A glutamate on a strand of the target, a bacterial cupin type-2 domain-containing protein, lay beside a small hydrophobic patch, where a nanobody was modelled against it. All structures and outcomes here were computed rather than measured, with each mutation judged by how a model rated the predicted interface.

Target sequence: MSGYSINIEEKTLAGNNFREVLYTTKRSQLVIMTLQPGEEIGLEHHDGHDQFIRVEAGEGVALLDGEEHKLEDGVAVVIPAGTEHNVINTSKTEPMRLYTLYTPPEHPDGIIHATKAEADEYERQHGH

Starting nanobody: QVQLVESGGGSVQAGGSLRLSCAASGVVSILDRMGWFRQAPGKQREFVAAIYLEVGVTYYADSVKGRFTITRDNAKNTMYLQMDSLKPEDTAVYYCNAVRWLSADGDEKYWGQGTQVTVSS

The two are predicted to dock like this:
């Protein structure tokens, strides 16, 4: 197919799903995420993927190989393959809304997990 | 400002337990995160555990996960590190640390004096 364009700021700010895959190619995957207060993506590493994250709204911390990086509106984080990482929403009241690009793709095309719990259950059933 | 005072360090045999305390005083309401770091002789200081104060989320280094537990008593402004199943490689000076985030590029960090933990074979 010829490609994909979207107002990623508007799409990310309107989102409420823990994870929603928007578009997948052989080499790239665009995903939006919303972390509710106190939620975290979960500690992980991806041996075969780089990951870019841009925070559109919220506050929190990214942990990269144990090193803390404060997150707020407009912050970008690049996570090289193999880096142990997590993202935590440290606000008690506000969601964190971000978009991320996996290179190459990490998740099934078109997947939507409404909540962290649904995402965790999916990973348990599918070995990731 | 904020002052951090550690206690509870000492010597213990491998497999034993210790509980470290960090009492915070001063303007503690400005703090966003408290945690523990450690430094063994000849090594760089390394992260051990943290607790993000507003939401209570905890995070641990892989080397201590499942053996160490960080908790906080809000009434006493005291953070604890329960260290179980101690190994000789846990021998280090343990530092209480706290952070106030000012921005993505700025923070205020507070450190305790450190307390020695020695684990013998």
């Amino acid at each position: 197919m010829s490609g994909y364009s979207i107002n990623i700021e508007e799409k990310t700010l309107a989102g409420n799903n823990f994870r929603e895959v928007l578009y997948t190619t052989k080499r790239s995957q665009l995903v939006i995420m919303t972390l509710q207060p106190g939620e975290e993506i979960g500690l992980e590493h991806h041996d075969g993927h780089d990951q870019f994250i841009r925070v559109e709204a919220g506050e929190g911390v990214a942990l990269l190989d144990g090193e803390e990086h404060k997150l707020e509106d407009g912050v970008a984080v690049v996570i090289p393959a193999g880096t142990e990482h997590n993202v935590i929403n440290t606000s008690k009241t506000e969601p964190m809304r971000l978009y991320t690009l996996y290179t190459p793709p990490e998740h099934p095309d078109g997947i939507i997990h409404a909540t962290k719990a649904e995402a965790d259950e999916y990973e348990r059933q599918h070995g990731h | 400002q904020v002052q951090l005072v550690e206690s509870g360090g000492g010597s213990v045999q491998a497999g034993g337990s210790l509980r470290l305390s960090c009492a915070a005083s001063g303007v503690v309401s400005i703090l966003d995160r408290m945690g523990w770091f450690r430094q063994a002789p000849g090594k760089q200081r390394e992260f051990v555990a943290a607790i993000y104060l507003e939401v209570g989320v905890t995070y641990y280094a892989d080397s201590v996960k499942g053996r160490f537990t960080i908790t906080r008593d809000n009434a006493k402004n005291t953070m604890y590190l329960q260290m179980d199943s101690l190994k000789p490689e846990d021998t280090a000076v343990y530092y209480c640390n706290a952070v106030r985030w000012l921005s993505a590029d700025g923070d205020e960090k507070y450190w305790g004096q450190g307390t020695q933990v020695t684990v013998s074979s």

Numbering is sequential along each chain and follows no antibody scheme. The glutamate, target E68, formed a salt bridge with binder R33 and a hydrogen bond with binder Y52. The nanobody's CDR2 loop covered target V61, L63 and I88, while CDR3 reached K70 and E72. Each variant was made from, and compared with, the best design so far, called the parent.

S103D, in CDR3, was predicted to bind far worse. The serine had only grazed target K70 and E72, and the variant could not be placed confidently. A new negative charge near E72 may have been unwelcome, though such light contact explains little.

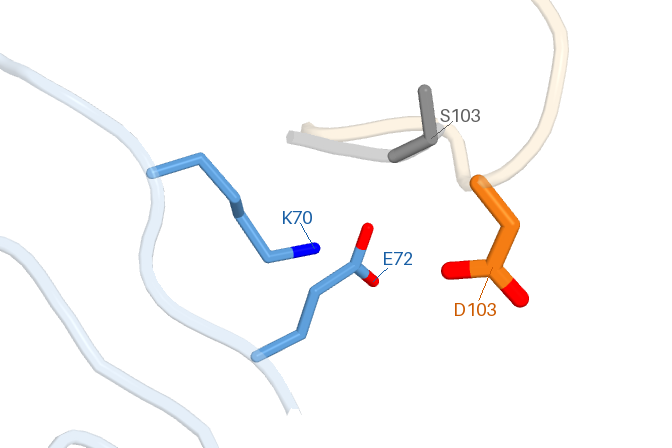
S103D beside target K70 and E72, with the old side chain in gray, the new one in orange and target residues in blue. Dashes in these pictures mark polar contacts in a single prediction; the description keeps to bonds found in a majority of the models.

Y52F with S103N was strongly disfavored by the calculation. Binder Y52 had rested on target V61, I88 and T90, and phenylalanine lacks the hydroxyl that bonded to E68. With no reliable pose, that loss could not be separated from the effect of the larger asparagine in CDR3.

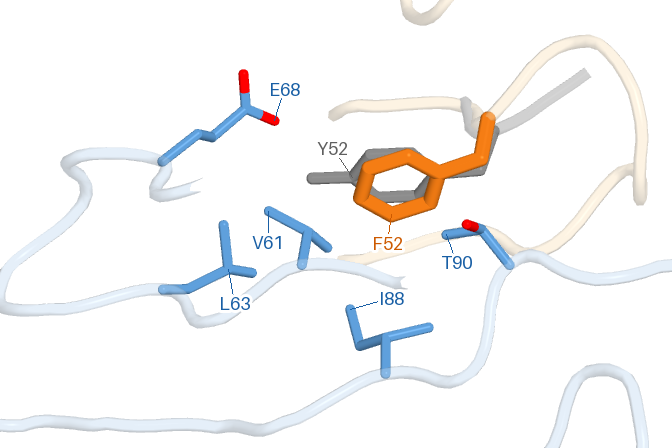
Y52F among target V61, L63, E68, I88 and T90.

V57W, in CDR2, made a far poorer predicted binder. The valine had fitted against target G38 and I88. Tryptophan's double ring was probably too bulky for that space, and the model found no convincing arrangement.

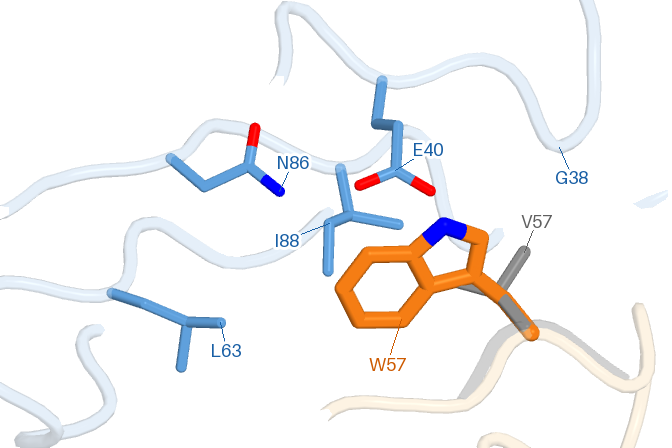
V57W laid onto the parent's pose, near target G38, E40 and I88.

V57I with A104H was much less likely to bind, by the model. Isoleucine added one carbon beside target G38 and I88, while histidine replaced a CDR3 alanine that had touched target E72 and hydrogen-bonded to it through the backbone. The pose became uncertain, and either mutation could have contributed.

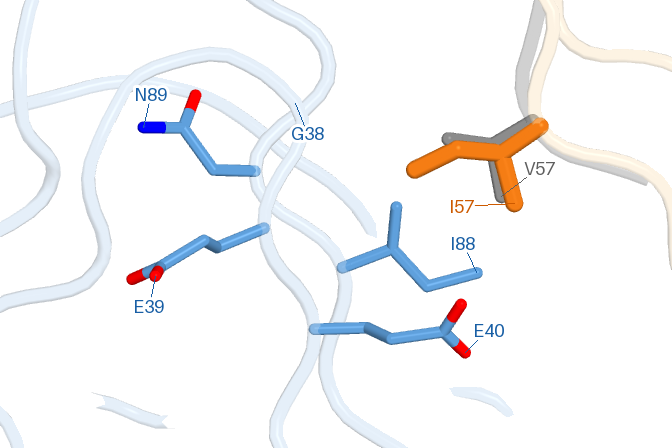
V57I near target G38, E40 and I88.

Together, V55A and Y59K were predicted to diminish binding sharply. In CDR2, V55 had nestled against target G38, T90, S91 and K92, and Y59 had covered target L43 and L63. No dependable pose emerged. Shrinking one side chain and putting a charge beside two leucines could each have cost hydrophobic packing.

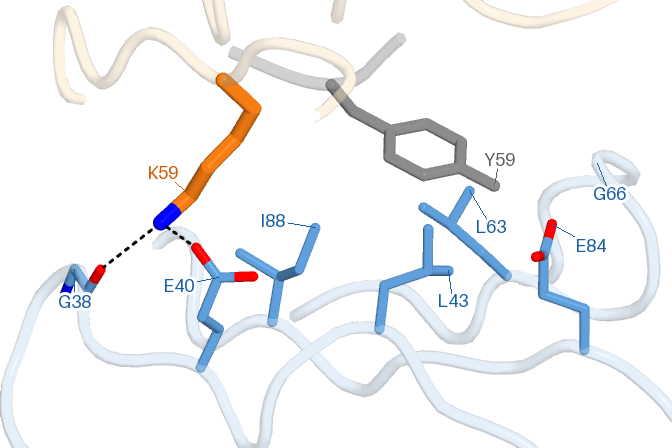
Y59K with target L43, L63, G66 and E84.

The calculation heavily disfavored K109E, in CDR3. The lysine had made no lasting contact with the target, yet reversing its charge left the nanobody without a trustworthy placement. The contacts did not explain this, although added negative charge might suit a glutamate-rich site poorly.

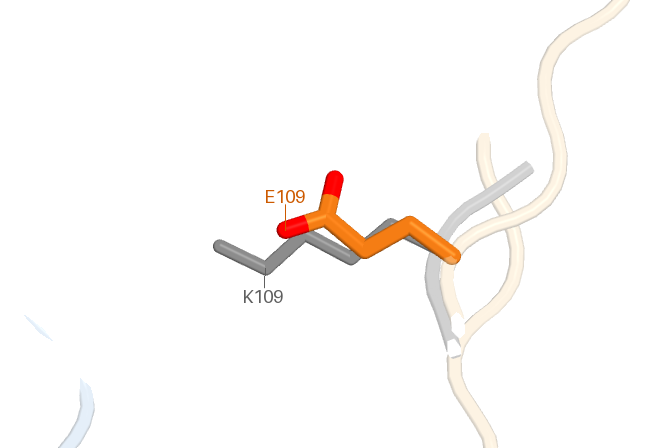
K109E, with no target residue close enough to be drawn.

V55T with W101F was predicted to bind much worse. Threonine put a hydroxyl where valine had met target G38 and the T90 to K92 loop, and phenylalanine shrank the CDR3 ring that had lain on target E68 and K70. The modelled complex was too uncertain to show which mattered more.

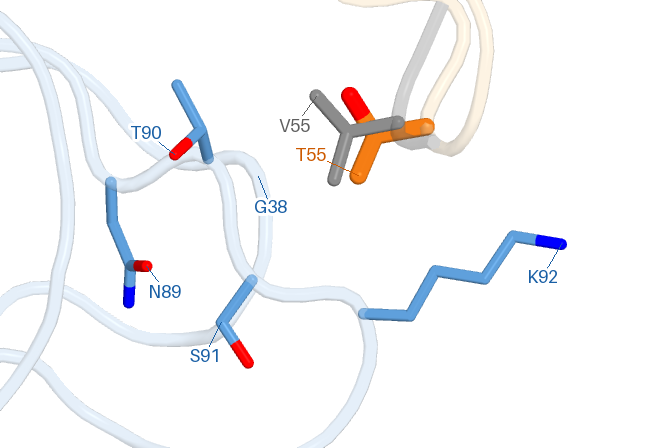
V55T beside target G38, T90, S91 and K92.

Y59W was predicted to bind better and became the parent. Like the tyrosine, the tryptophan lay against target L43 and L63. Since the partners stayed the same, the gain plausibly came from a broader ring covering the leucines more fully.

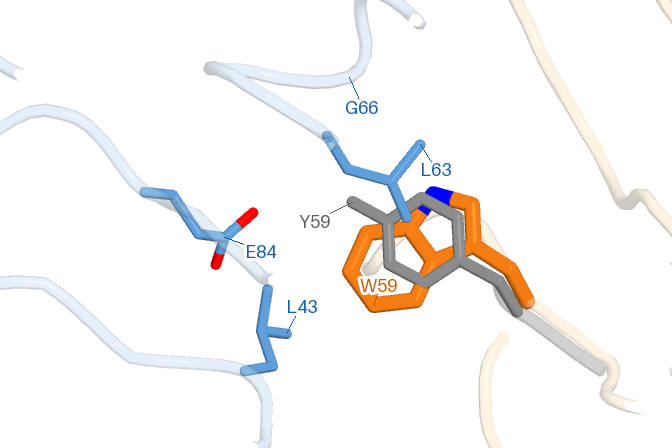
Y59W with target L43, L63, G66 and E84.

Y52F with V99K was predicted to boost binding, and both mutations were carried forward. Binder F52 kept the packing on target V61, E68, I88 and T90 but gave up the hydrogen bond to E68. In CDR3, where V99 had had no steady partner, K99 formed a salt bridge with that glutamate. Binder W59 also gained a hydrogen bond to E68, while binder E54 lost one to the backbone of target K92. The glutamate's new partners may have more than replaced the hydroxyl, though neither mutation was tested alone.

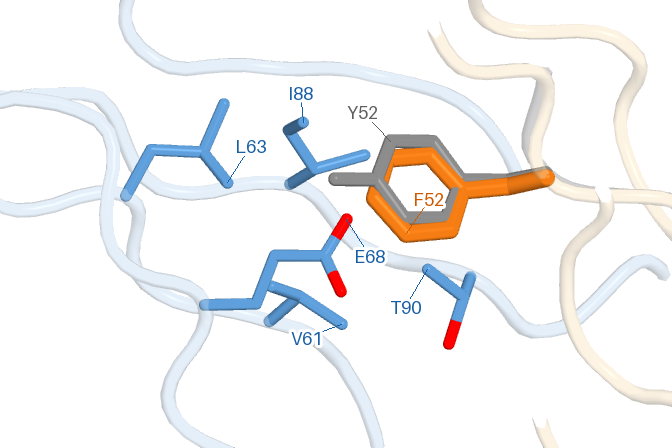
Y52F surrounded by target V61, L63, E68, I88 and T90.

R33Y, in CDR1, left the nanobody far less likely to bind, by the model. It removed the arginine's salt bridge with target E68, and no reliable pose remained. Even with binder K99 present, a neutral ring apparently could not stand in for this positive charge.

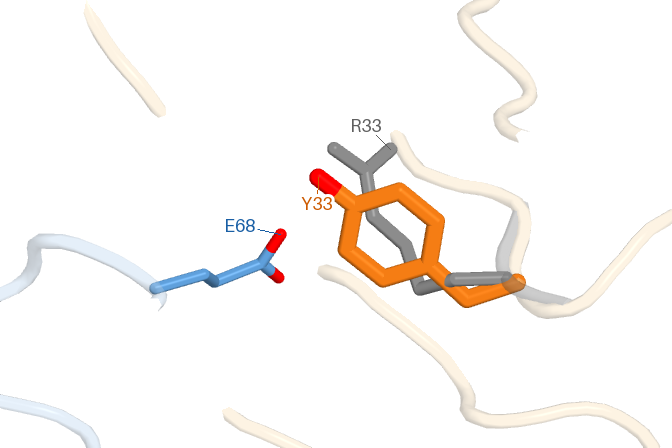
R33Y laid onto the parent's pose, beside target E68.

V55A alone gave a much poorer predicted binder. The valine had touched target G38, T90, S91 and K92, and with alanine the model could not settle on a placement. The two lost methyl groups probably filled space against these loops.

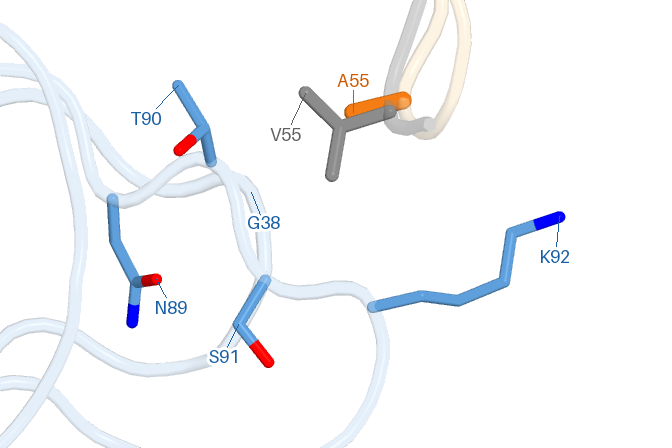
V55A laid onto the parent's pose, near target G38, T90, S91 and K92.

F52L with V57I was strongly disfavored by the calculation. Binder F52 had spanned target V61, E68, I88 and T90, with binder V57 also touching I88. Leucine may have lacked the flat surface needed to cover that patch, but an uncertain pose and a paired mutation left the cause open.

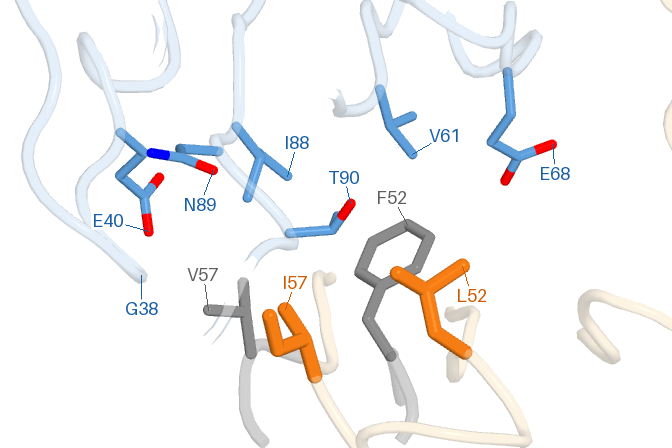
F52L and V57I with target G38, V61, E68, I88 and T90.

Pairing V57I with W101F was predicted to diminish binding greatly. Binder I57 kept target I88 and also reached G38, while F101 met the same V61, E68 and K70 as the tryptophan had. Elsewhere, binder W59 lost its hydrogen bond to target E68, and A104 its packing on target E72. The smaller ring may have let the interface loosen, even though each mutated residue kept its partners.

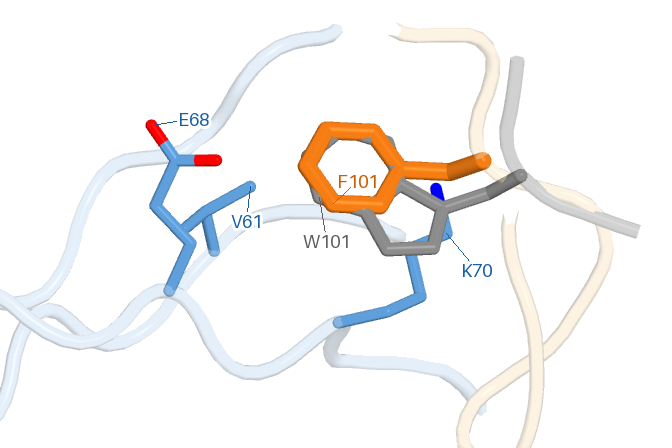
W101F against target V61, E68 and K70.

E54T with V55L made a far poorer predicted binder. Both CDR2 residues had touched target K92, and V55 had also met G38, T90 and S91. The variant had no dependable pose. Leucine might have been too long for valine's niche, although the threonine could also have been responsible.

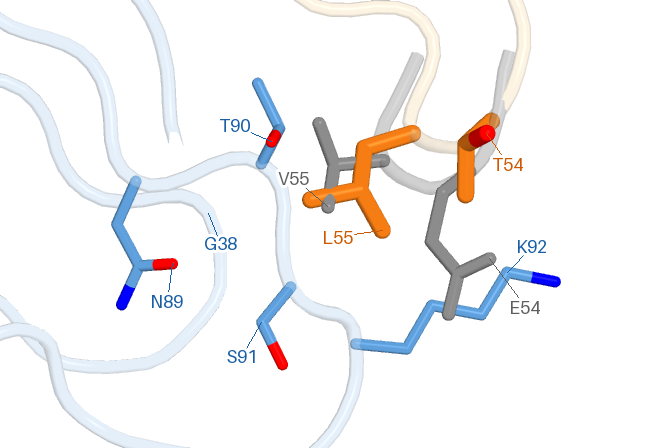
E54T and V55L near target G38, T90, S91 and K92.

By the model, E54T with A104G was much less likely to bind. Threonine put a branched side chain beside target K92, while glycine removed the methyl that had rested on target E72 and may have loosened the backbone bonded to it. No convincing complex formed to distinguish these effects.

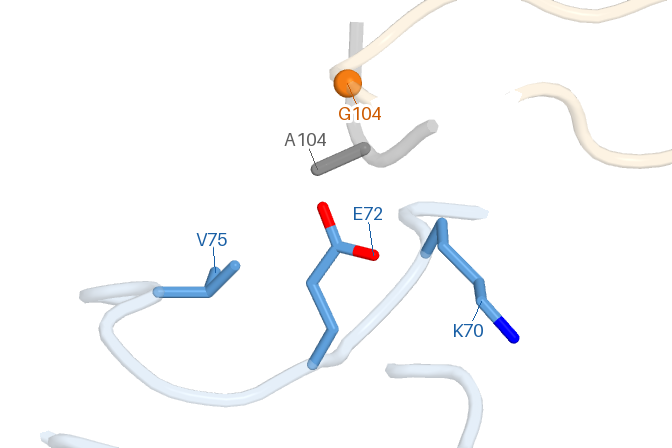
A104G laid onto the parent's pose, near target K70, E72 and V75.

E54A with V57I was favored by the calculation, and this variant became the parent. Binder A54 still touched target K92, and I57 added G38 to its contact with I88. Alanine also removed a negative charge that, in the starting design, had sat near target E59. Less repulsion, fuller packing or both could have helped. The result suggested that the earlier losses with V57I owed more to its companion mutations.

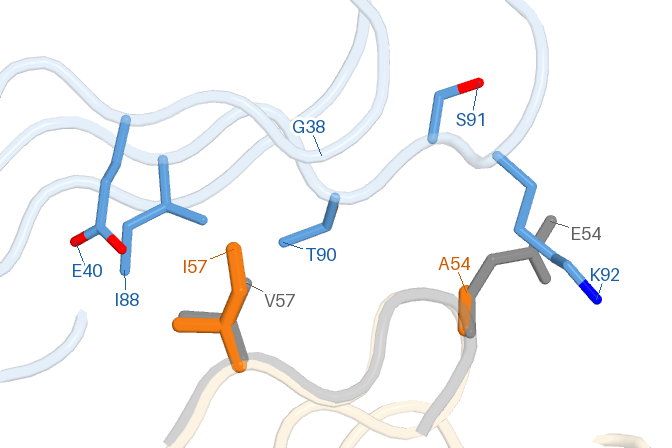
E54A and V57I with target G38, I88, T90 and K92.

W59Y with A104H was predicted to bind far worse. Tyrosine kept target L63 and the hydrogen bond to E68 but no longer reached G66. Histidine lost both of alanine's interactions with target E72, and binder V55 slipped off target K92. Both variants containing A104H fared badly, hinting that this position needed a small residue, though neither isolated it.

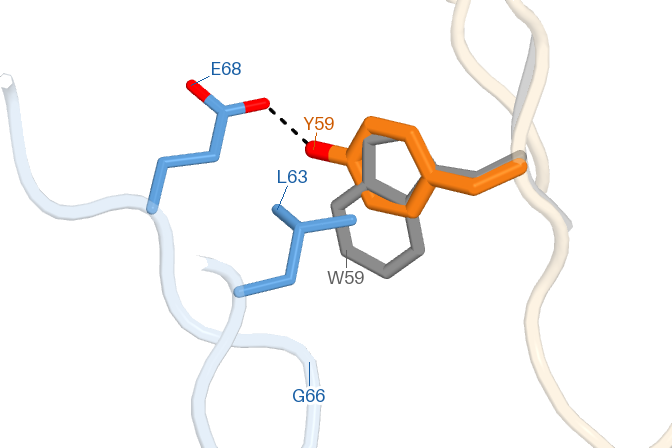
W59Y beside target L63, G66 and E68.

V55T on its own was heavily disfavored by the calculation. The threonine hydrogen-bonded to the backbone of target T90 and still touched K92, but lost valine's packing on G38 and T90. The nanobody shifted, bringing its framework residue F47 onto target L63, G66 and E68, while F52 left target V61 and I88, and I57 also left I88. The new hydrogen bond apparently did not repay the lost hydrophobic contact.

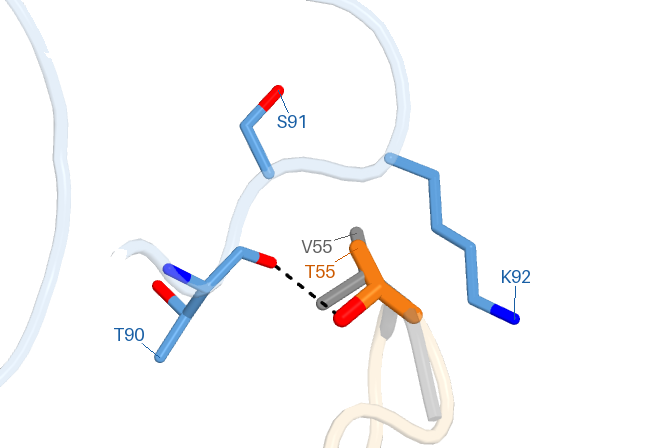
V55T near target T90, S91 and K92, with the parent laid onto the new pose.

The best design overall carried Y52F, E54A, V57I, Y59W and V99K. It was predicted to bind far better than the starting nanobody, with moderate confidence in the modelled interface.

Final nanobody: QVQLVESGGGSVQAGGSLRLSCAASGVVSILDRMGWFRQAPGKQREFVAAIFLAVGITWYADSVKGRFTITRDNAKNTMYLQMDSLKPEDTAVYYCNAKRWLSADGDEKYWGQGTQVTVSS

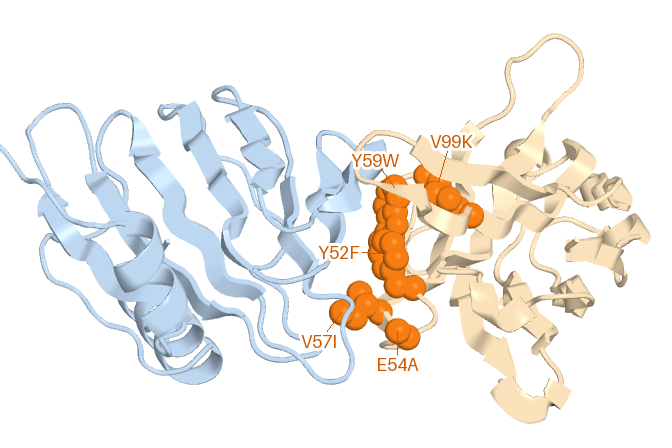
The whole final complex, with the target in pale blue, the binder in pale orange and side chains that differ from the start as orange spheres.

The predictions favored a binder that surrounded target E68 with positive charges and hydrogen-bond donors, here R33, K99 and W59, and covered the neighboring hydrophobic surface. That meant an aromatic ring at binder position 52 over target V61 and I88, tryptophan at 59 over L63, and probably tryptophan at 101 against V61, E68 and K70. Beside target G38, they favored closely fitting aliphatic residues, valine at binder position 55 and isoleucine at 57. Alanines at 54 and 104 suited the contacts with target K92 and E72.

The clearest things to avoid came from single mutations in the binder: shrinking V55 or making it polar, putting a bulky ring at 57, trading R33 for a neutral ring, and adding acidic residues at 103 or 109. Evidence from pairs was less decisive, since both Y52F and V57I appeared in strongly disfavored variants as well as in the best predicted binder.